Biochemist: A phenylalanine on a helix marks the site where this nanobody is modelled against its target, a bacterial DUF2203 family protein.

The target sequence is: MSDERRRWSLETARALLPEVRARTERAVREFEALDAERRALAERSGAEASDDADEAGDDAAPAADEDAFDAGDERARVEARLRACISRWVREMEALGLEVKGAWLVDFDNGSGYYCWRWPEHDVAHFHGYDEGFASRVRIQ

The starting nanobody is: QLQLVESGGGLVQAGGSMRLSCAASRNISNYAMGWHRQAPGKQRELVAKIDNGETYYADSVKGRFTISRDNTKNTVYLQMNSLKVEDTAVYYCAAYVYNFFYSYWGQGTQVTVSS

Predicted structure:
């Protein structure tokens, strides 16, 4: 099967951007609220919050019949919601024909490289080649 | 969407070497990339990670394994030297969108180290 690659001009990328921004803003706000909740839970239990924790590192066996608050159980639930938030945003961007290169970073394939946008940038204003990335992008004149 | 396909696994004698490859369907230059492995009955563990030129290795593989990438070929490699029976596992390639919370995964390639 051929790899489907929607192609973008600068004009069409900029025309889509309001929708990309709106969806990304909702995801960012949801993520930030959940991450604040995760940090608050970690502070109450004395556990260190970590964005770099290996998914396999969530190895606590919660006691299913404990009281209403179990820090390990609740942390796992909040972390699952964080994963769902990111996954939803990724699926939405891919459905629009975009390549997700990180949170909250998308590339618009133009046939010779990428127009590059990251939240909260106001417009599609940068480009990088296929063998380059965000750090080496240049401003579009 | 990004697809990752591992290759290069197989049977190798202890003390031997093997190189795994992970071919990506899209540009990978902006991703942190990693190799994980899962031995039978064990949890999947991070083996090696490369992020913006910086590398990480699990203690069990330091000095024996080397992760590298070729962004022009959209490929990540794991060079495995001085292989041990305990290195036997399915090895998975990952491209991290947001580390803990979301990654793209390959299907895995089996590495079997015989004594």
């Amino acid at each position: 099967m051929s790899d489907e690659r929607r192609r973008w001009s600068l004009e069409t990328a900029r025309a889509l951007l309001p929708e990309v921004r709106a969806r990304t803003e909702r995801a960012v706000r949801e993520f930030e609220a959940l991450d604040a909740e995760r940090r608050a839970l970690a502070e109450r239990s004395g556990a260190e919050a970590s964005d770099d924790a290996d998914e396999a590192g969530d190895d606590a066996a919660p006691a299913a019949d404990e009281d209403a608050f179990d820090a390990g159980d609740e942390r796992a639930r909040v972390e699952a919601r964080l994963r769902a938030c990111i996954s939803r945003w990724v699926r939405e961007m891919e459905a629009l024909g975009l390549e997700v290169k990180g949170a909250w970073l998308v590339d618009f394939d133009n046939g010779s490289g990428y127009y590059c946008w990251r939240w909260p940038e106001h417009d599609v204003a940068h480009f990088h080649g296929y063998d380059e990335g965000f750090a080496s992008r240049v401003r579009i004149q | 969407q990004l697809q990752l396909v591992e290759s290069g696994g197989g049977l190798v004698q202890a003390g031997g070497s093997m190189r795994l490859s992970c071919a990506a369907s899209r540009n990978i230059s902006n991703y942190a990339m990693g190799w994980h492995r899962q031995a039978p009955g064990k949890q999947r563990e991070l083996v090696a990670k490369i992020d913006n030129g910086e590398t990480y290795y699990a203690d069990s593989v330091k000095g024996r394994f080397t992760i590298s990438r070729d962004n022009t070929k959209n490929t990540v490699y794991l060079q495995m030297n001085s292989l041990k029976v305990e290195d036997t596992a399915v090895y998975y390639c990952a491209a991290y969108v947001y580390n803990f919370f979301y990654s793209y995964w390959g299907q895995g390639t089996q590495v079997t180290v015989s004594s």

Numbering runs sequentially along each chain, with no antibody scheme. What kind of evidence do we have?

Structural biologist: Structures and outcomes alike are computed, so they are plausible predictions that no measurement has confirmed.

Biochemist: In the binder's CDR1, S29 rests against target E132 and hydrogen-bonds to its backbone. Does S29->R gain or lose affinity?

Structural biologist: It is predicted to lose a great deal, and no reliable pose emerges. Arginine may be too long to sit so close to the target loop.

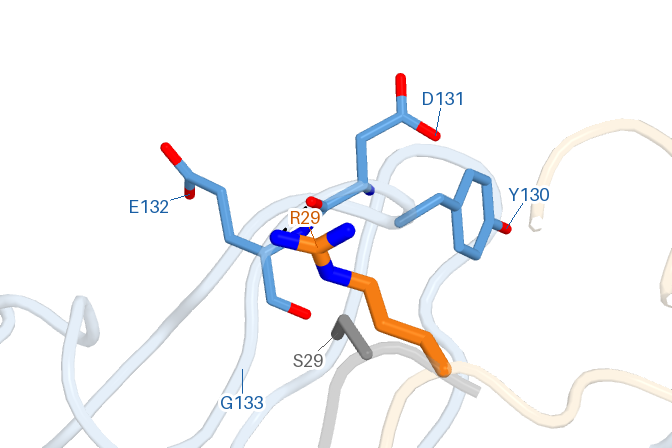
S29->R beside target Y130 to G133, with the old side chain gray, the new one orange and target residues blue. Here and below, any dashes link polar atoms that lie close in one sampled model; the text goes by what most predictions agree on, which may be fewer bonds.

Biochemist: Does the shorter S29->D, at that same E132 contact, improve, impair or maintain binding?

Structural biologist: It likely impairs it severely. The model cannot place this variant with confidence. Target D131 and E132 could repel another carboxylate.

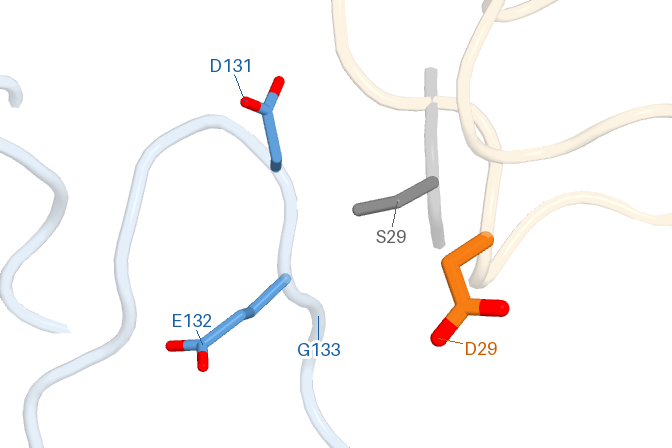
S29->D beside target D131, E132 and G133.

Biochemist: In CDR3, Y104 hydrogen-bonds to target E94. Which binds more tightly, Y104->L or the running best?

Structural biologist: The running best, still our starting design, by a wide predicted margin. The variant's pose is uncertain. Leucine has no hydroxyl to offer E94, which may explain the loss.

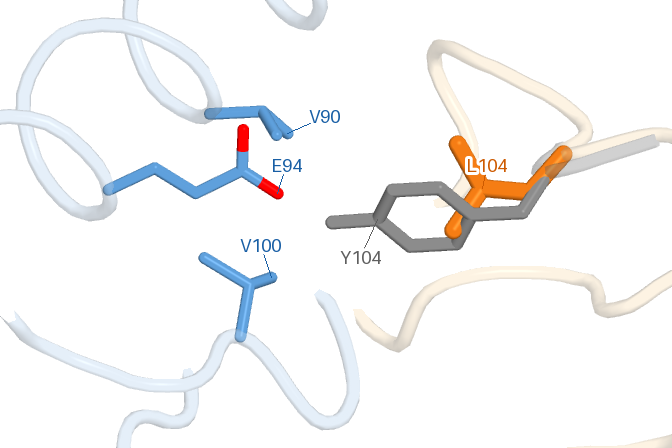
Y104->L laid onto the earlier pose, near target V90, E94 and V100.

Biochemist: Binder N30 touches target K101 and hydrogen-bonds to the backbones of K101 and F134, while binder F100 lies against target E79 and R83. Would N30->L + F100->H outcompete the running best?

Structural biologist: No, it is expected to lose badly. With two mutations and no dependable pose, I cannot apportion the blame.

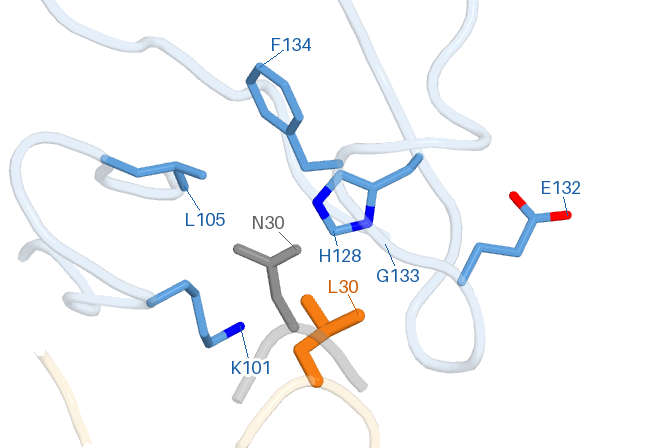
N30->L from the double variant, near target K101, L105, G133 and F134.

Biochemist: Does N30->L alone gain or lose affinity?

Structural biologist: It loses heavily in the prediction, again without a settled pose. This mutation is sufficient for the damage, probably because leucine cannot replace the amide's hydrogen bonds. The effect of F100->H remains unknown.

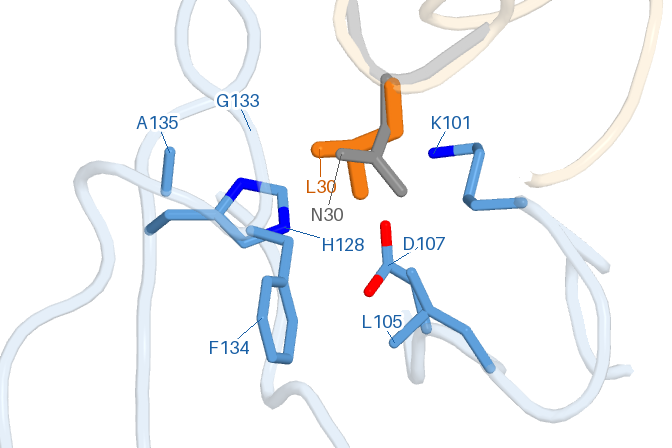
N30->L laid onto the earlier pose, near target K101, L105, D107 and F134.

Biochemist: F101 in CDR3 sits against target F31, that helical phenylalanine, along with L82 and R83. What does F101->L do to binding?

Structural biologist: It likely improves it greatly, and becomes the running best. L101 contacts target F31, R83 and I86, and its backbone hydrogen-bonds to R83. Binder S29 also gains a bond to the target's D131 backbone. A smaller hydrophobic side chain may let CDR3 settle more snugly against the helices.

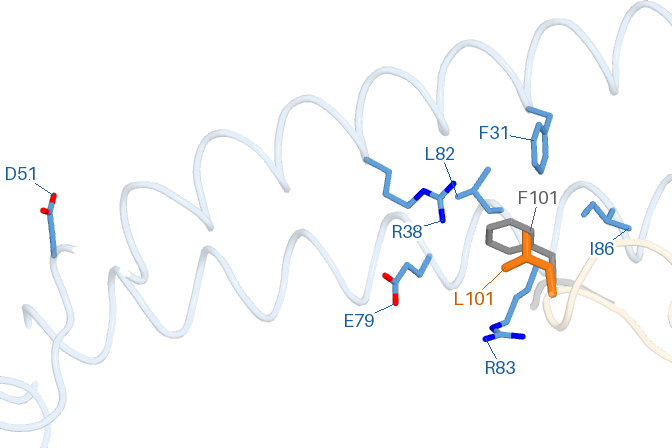
F101->L among target F31, L82, R83 and I86.

Biochemist: Next door, binder Y102 covers target I86, S87 and V90. Which binds more tightly, Y102->M or the running best?

Structural biologist: The running best is predicted to be far tighter. The variant has no convincing placement. Flexible methionine may be a poor substitute for a broad ring lying along a helix.

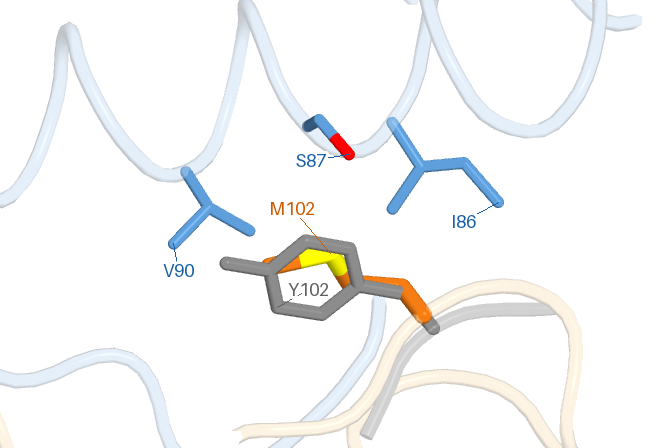
Y102->M facing target I86, S87 and V90.

Biochemist: Would Y102->L, on that same patch, outcompete the running best?

Structural biologist: No, the model puts it far behind and leaves its pose unresolved. Hydrophobicity alone seems insufficient here.

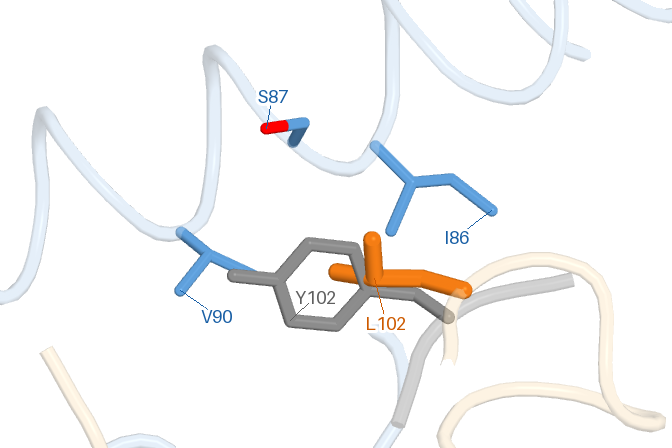
Y102->L facing target I86, S87 and V90.

Biochemist: Binder S29 bonds to the target's D131 backbone and touches E132. V97 in CDR3 touches target G102 and shares a backbone hydrogen bond with A103. Does S29->G + V97->L gain or lose affinity?

Structural biologist: Predicted affinity falls sharply, and the pose shifts. G29 makes no lasting contact, while L97 keeps G102 but loses the A103 bond. Binder N27 lets go of target Y114 and Y130, binder R26 trades target R5 for K101, and binder Y98 reaches target W104. A looser CDR1 or extra bulk at 97 could each be responsible.

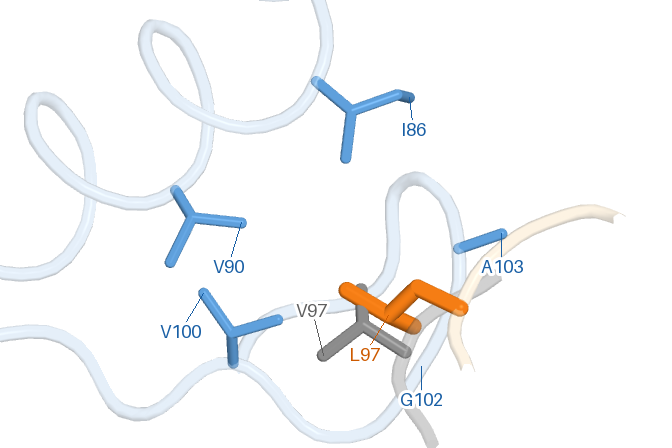
V97->L near target V100, G102 and A103.

Biochemist: Y31 in CDR1 leans on target K101 and hydrogen-bonds to the V100 backbone. Does Y31->F improve, impair or maintain binding?

Structural biologist: It likely maintains it, and the running best keeps tyrosine. The ring still meets K101, though the V100 bond goes, as does binder F100's backbone bond to target R83. This hydroxyl appears dispensable.

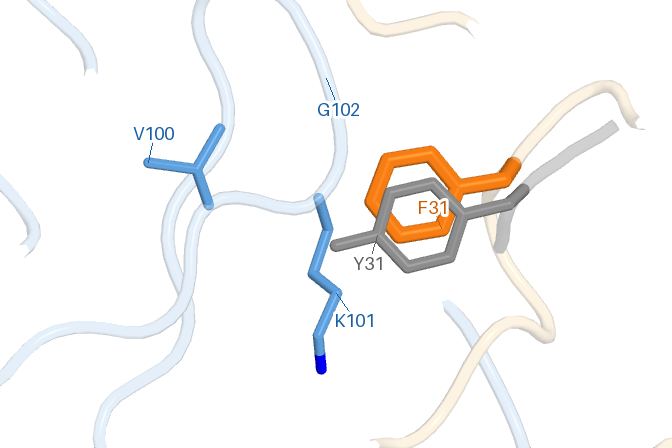
Y31->F beside target V100, K101 and G102.

Biochemist: N99 in CDR3 has no consistent partner, whereas Y102 has target I86, S87 and V90. How does N99->S + Y102->L compare with the running best?

Structural biologist: The running best is expected to bind much more tightly. The variant gives no trustworthy pose. Y102->L does that by itself, so we learn little about N99->S.

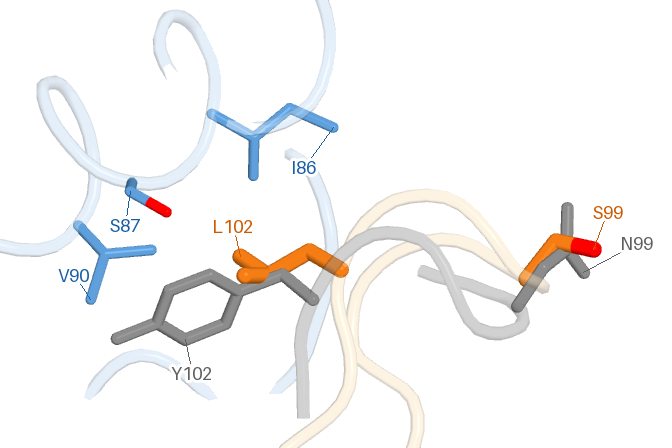
N99->S + Y102->L, with target I86, S87 and V90.

Biochemist: R26 in CDR1 forms a salt bridge with target E99 but also presses against the like-charged R5. Binder S29 meets target D131 and E132. Would R26->Y + S29->T outcompete the running best?

Structural biologist: Yes, the prediction says it would, and both mutations carry forward. Y26 lies against target E99 and K101. T29 keeps serine's contacts and adds target G133, while binder N30 stops touching K101. Relief of charge repulsion may help, as may threonine's extra methyl, but their contributions are not separated.

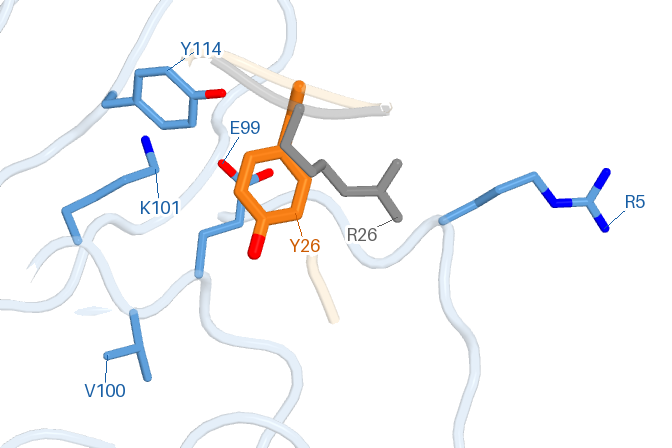
R26->Y near target R5, E99 and K101.

Biochemist: Take Y31->E + Y102->L, replacing the binder's rings at target V100 and K101 and at I86, S87 and V90. Is affinity gained or lost?

Structural biologist: Much is lost in the model, which finds no credible pose. Since Y102->L is damaging alone, the glutamate cannot be judged.

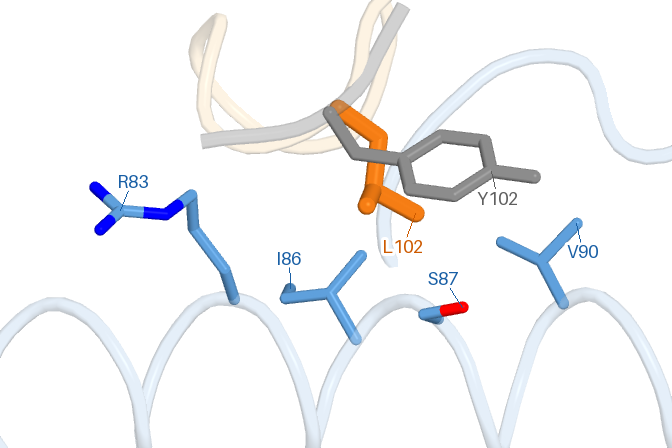
Y102->L laid onto the earlier pose, near target R83, I86, S87 and V90.

Biochemist: What is your estimate for Y102->F, against the same helical patch?

Structural biologist: It likely impairs binding greatly. Yet F102 still touches target I86, S87 and V90. Elsewhere, binder Y98 gains target W104, binder N27 loses a hydrogen bond to target K101, and framework T72 leaves target D131. The hydroxyl seems to matter, but the local contacts don't show why.

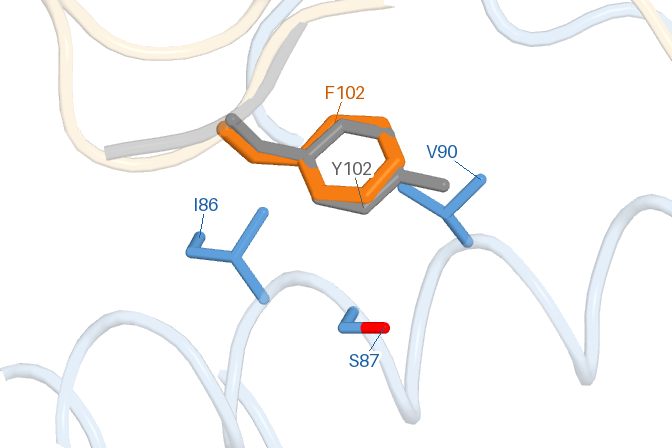
Y102->F facing target I86, S87 and V90.

Biochemist: Binder Y26 rests on target E99 and K101. Which is tighter, Y26->K or the running best?

Structural biologist: The running best, by a large computed margin. K26 forms a salt bridge with E99 but brings positive charge near target R5, as arginine does. Binder N30 regains contact with K101, while N27 loses its bond there. I infer that a neutral ring suits this mixed-charge surface better than a cation.

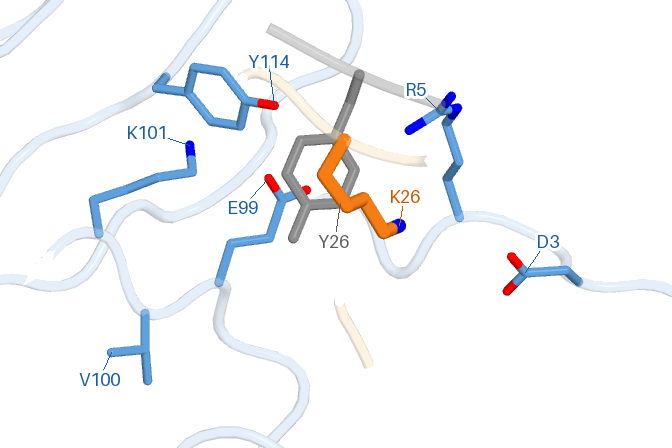
Y26->K near target R5, E99 and K101.

Biochemist: Binder N30 now nestles against target G133 and F134, bonding to the latter's backbone. Would N30->Y outcompete the running best?

Structural biologist: No, it is predicted to fall far short, with no well-defined pose. The ring is probably too bulky for this space.

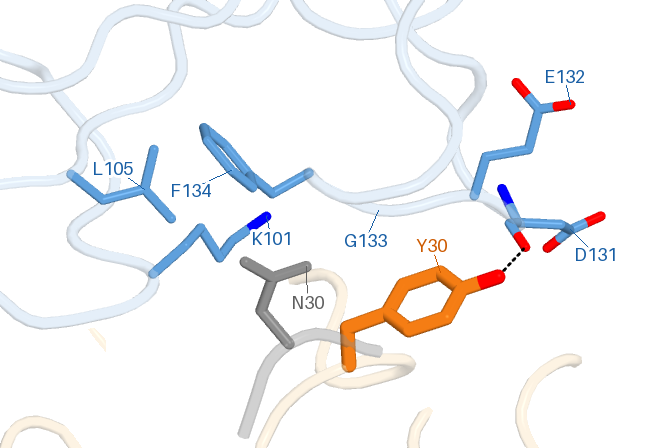
N30->Y near target K101, L105, G133 and F134.

Biochemist: And does N30->D, against those same loop residues, gain or lose affinity?

Structural biologist: It gains predicted affinity and becomes the running best. D30 keeps the G133 and F134 contacts, including the backbone bond, and adds target L105. That comes despite the nearby negative charge of target D107 and the loss of binder N27's bond to K101. Aspartate is about the size of asparagine and may accept a stronger hydrogen bond from the backbone.

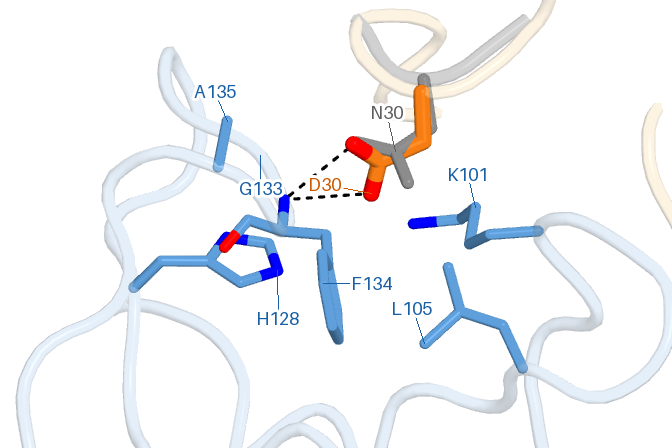
N30->D near target L105, G133 and F134.

Biochemist: In this background, binder Y102 still spans target I86, S87 and V90. Does Y102->L improve, impair or maintain binding?

Structural biologist: It likely impairs it severely. L102 touches I86 and S87 but misses V90, although binder N27 recovers its bond to target K101. Shorter reach may contribute, but cannot be the whole explanation, since phenylalanine reaches V90 and also fares poorly.

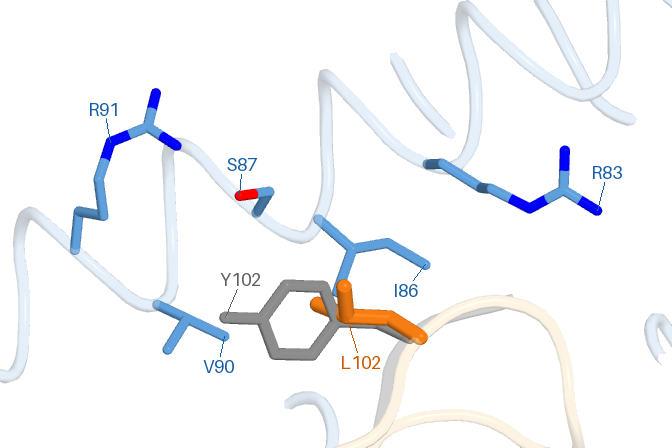
Y102->L near target I86, S87, V90 and R91.

Biochemist: Which design ranks highest overall?

Structural biologist: The one carrying R26->Y + S29->T + N30->D + F101->L. It is predicted to be far better than the start, with a confidently modelled interface.

Its sequence is: QLQLVESGGGLVQAGGSMRLSCAASYNITDYAMGWHRQAPGKQRELVAKIDNGETYYADSVKGRFTISRDNTKNTVYLQMNSLKVEDTAVYYCAAYVYNFLYSYWGQGTQVTVSS

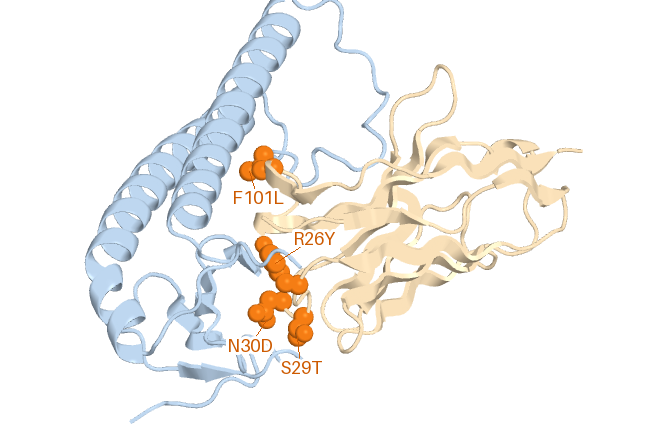
The whole final complex, with the target pale blue, the binder pale orange and side chains that differ from the start as orange spheres.

Biochemist: So what does this target want from a binder?

Structural biologist: On the helical side, the predictions favor a closely fitted CDR3. That means leucine over phenylalanine at 101, against target F31, L82, R83 and I86. It means tyrosine at 102, where methionine, leucine and even phenylalanine fall far behind, and tyrosine over leucine at 104, bonding to target E94. Binder V97 pairs with the target's A103 backbone and is prudent to keep, though it never changes alone.

In CDR1, they favor small side chains that can hydrogen-bond to the target loop from D131 to F134. Position 29 suits threonine or serine, and disfavors arginine and aspartate. Position 30 suits aspartate, then asparagine, and disfavors leucine and tyrosine. Against the target strand from E99 to K101 they favor rings: tyrosine or phenylalanine at binder position 31, and tyrosine at 26, avoiding a positive charge beside target R5.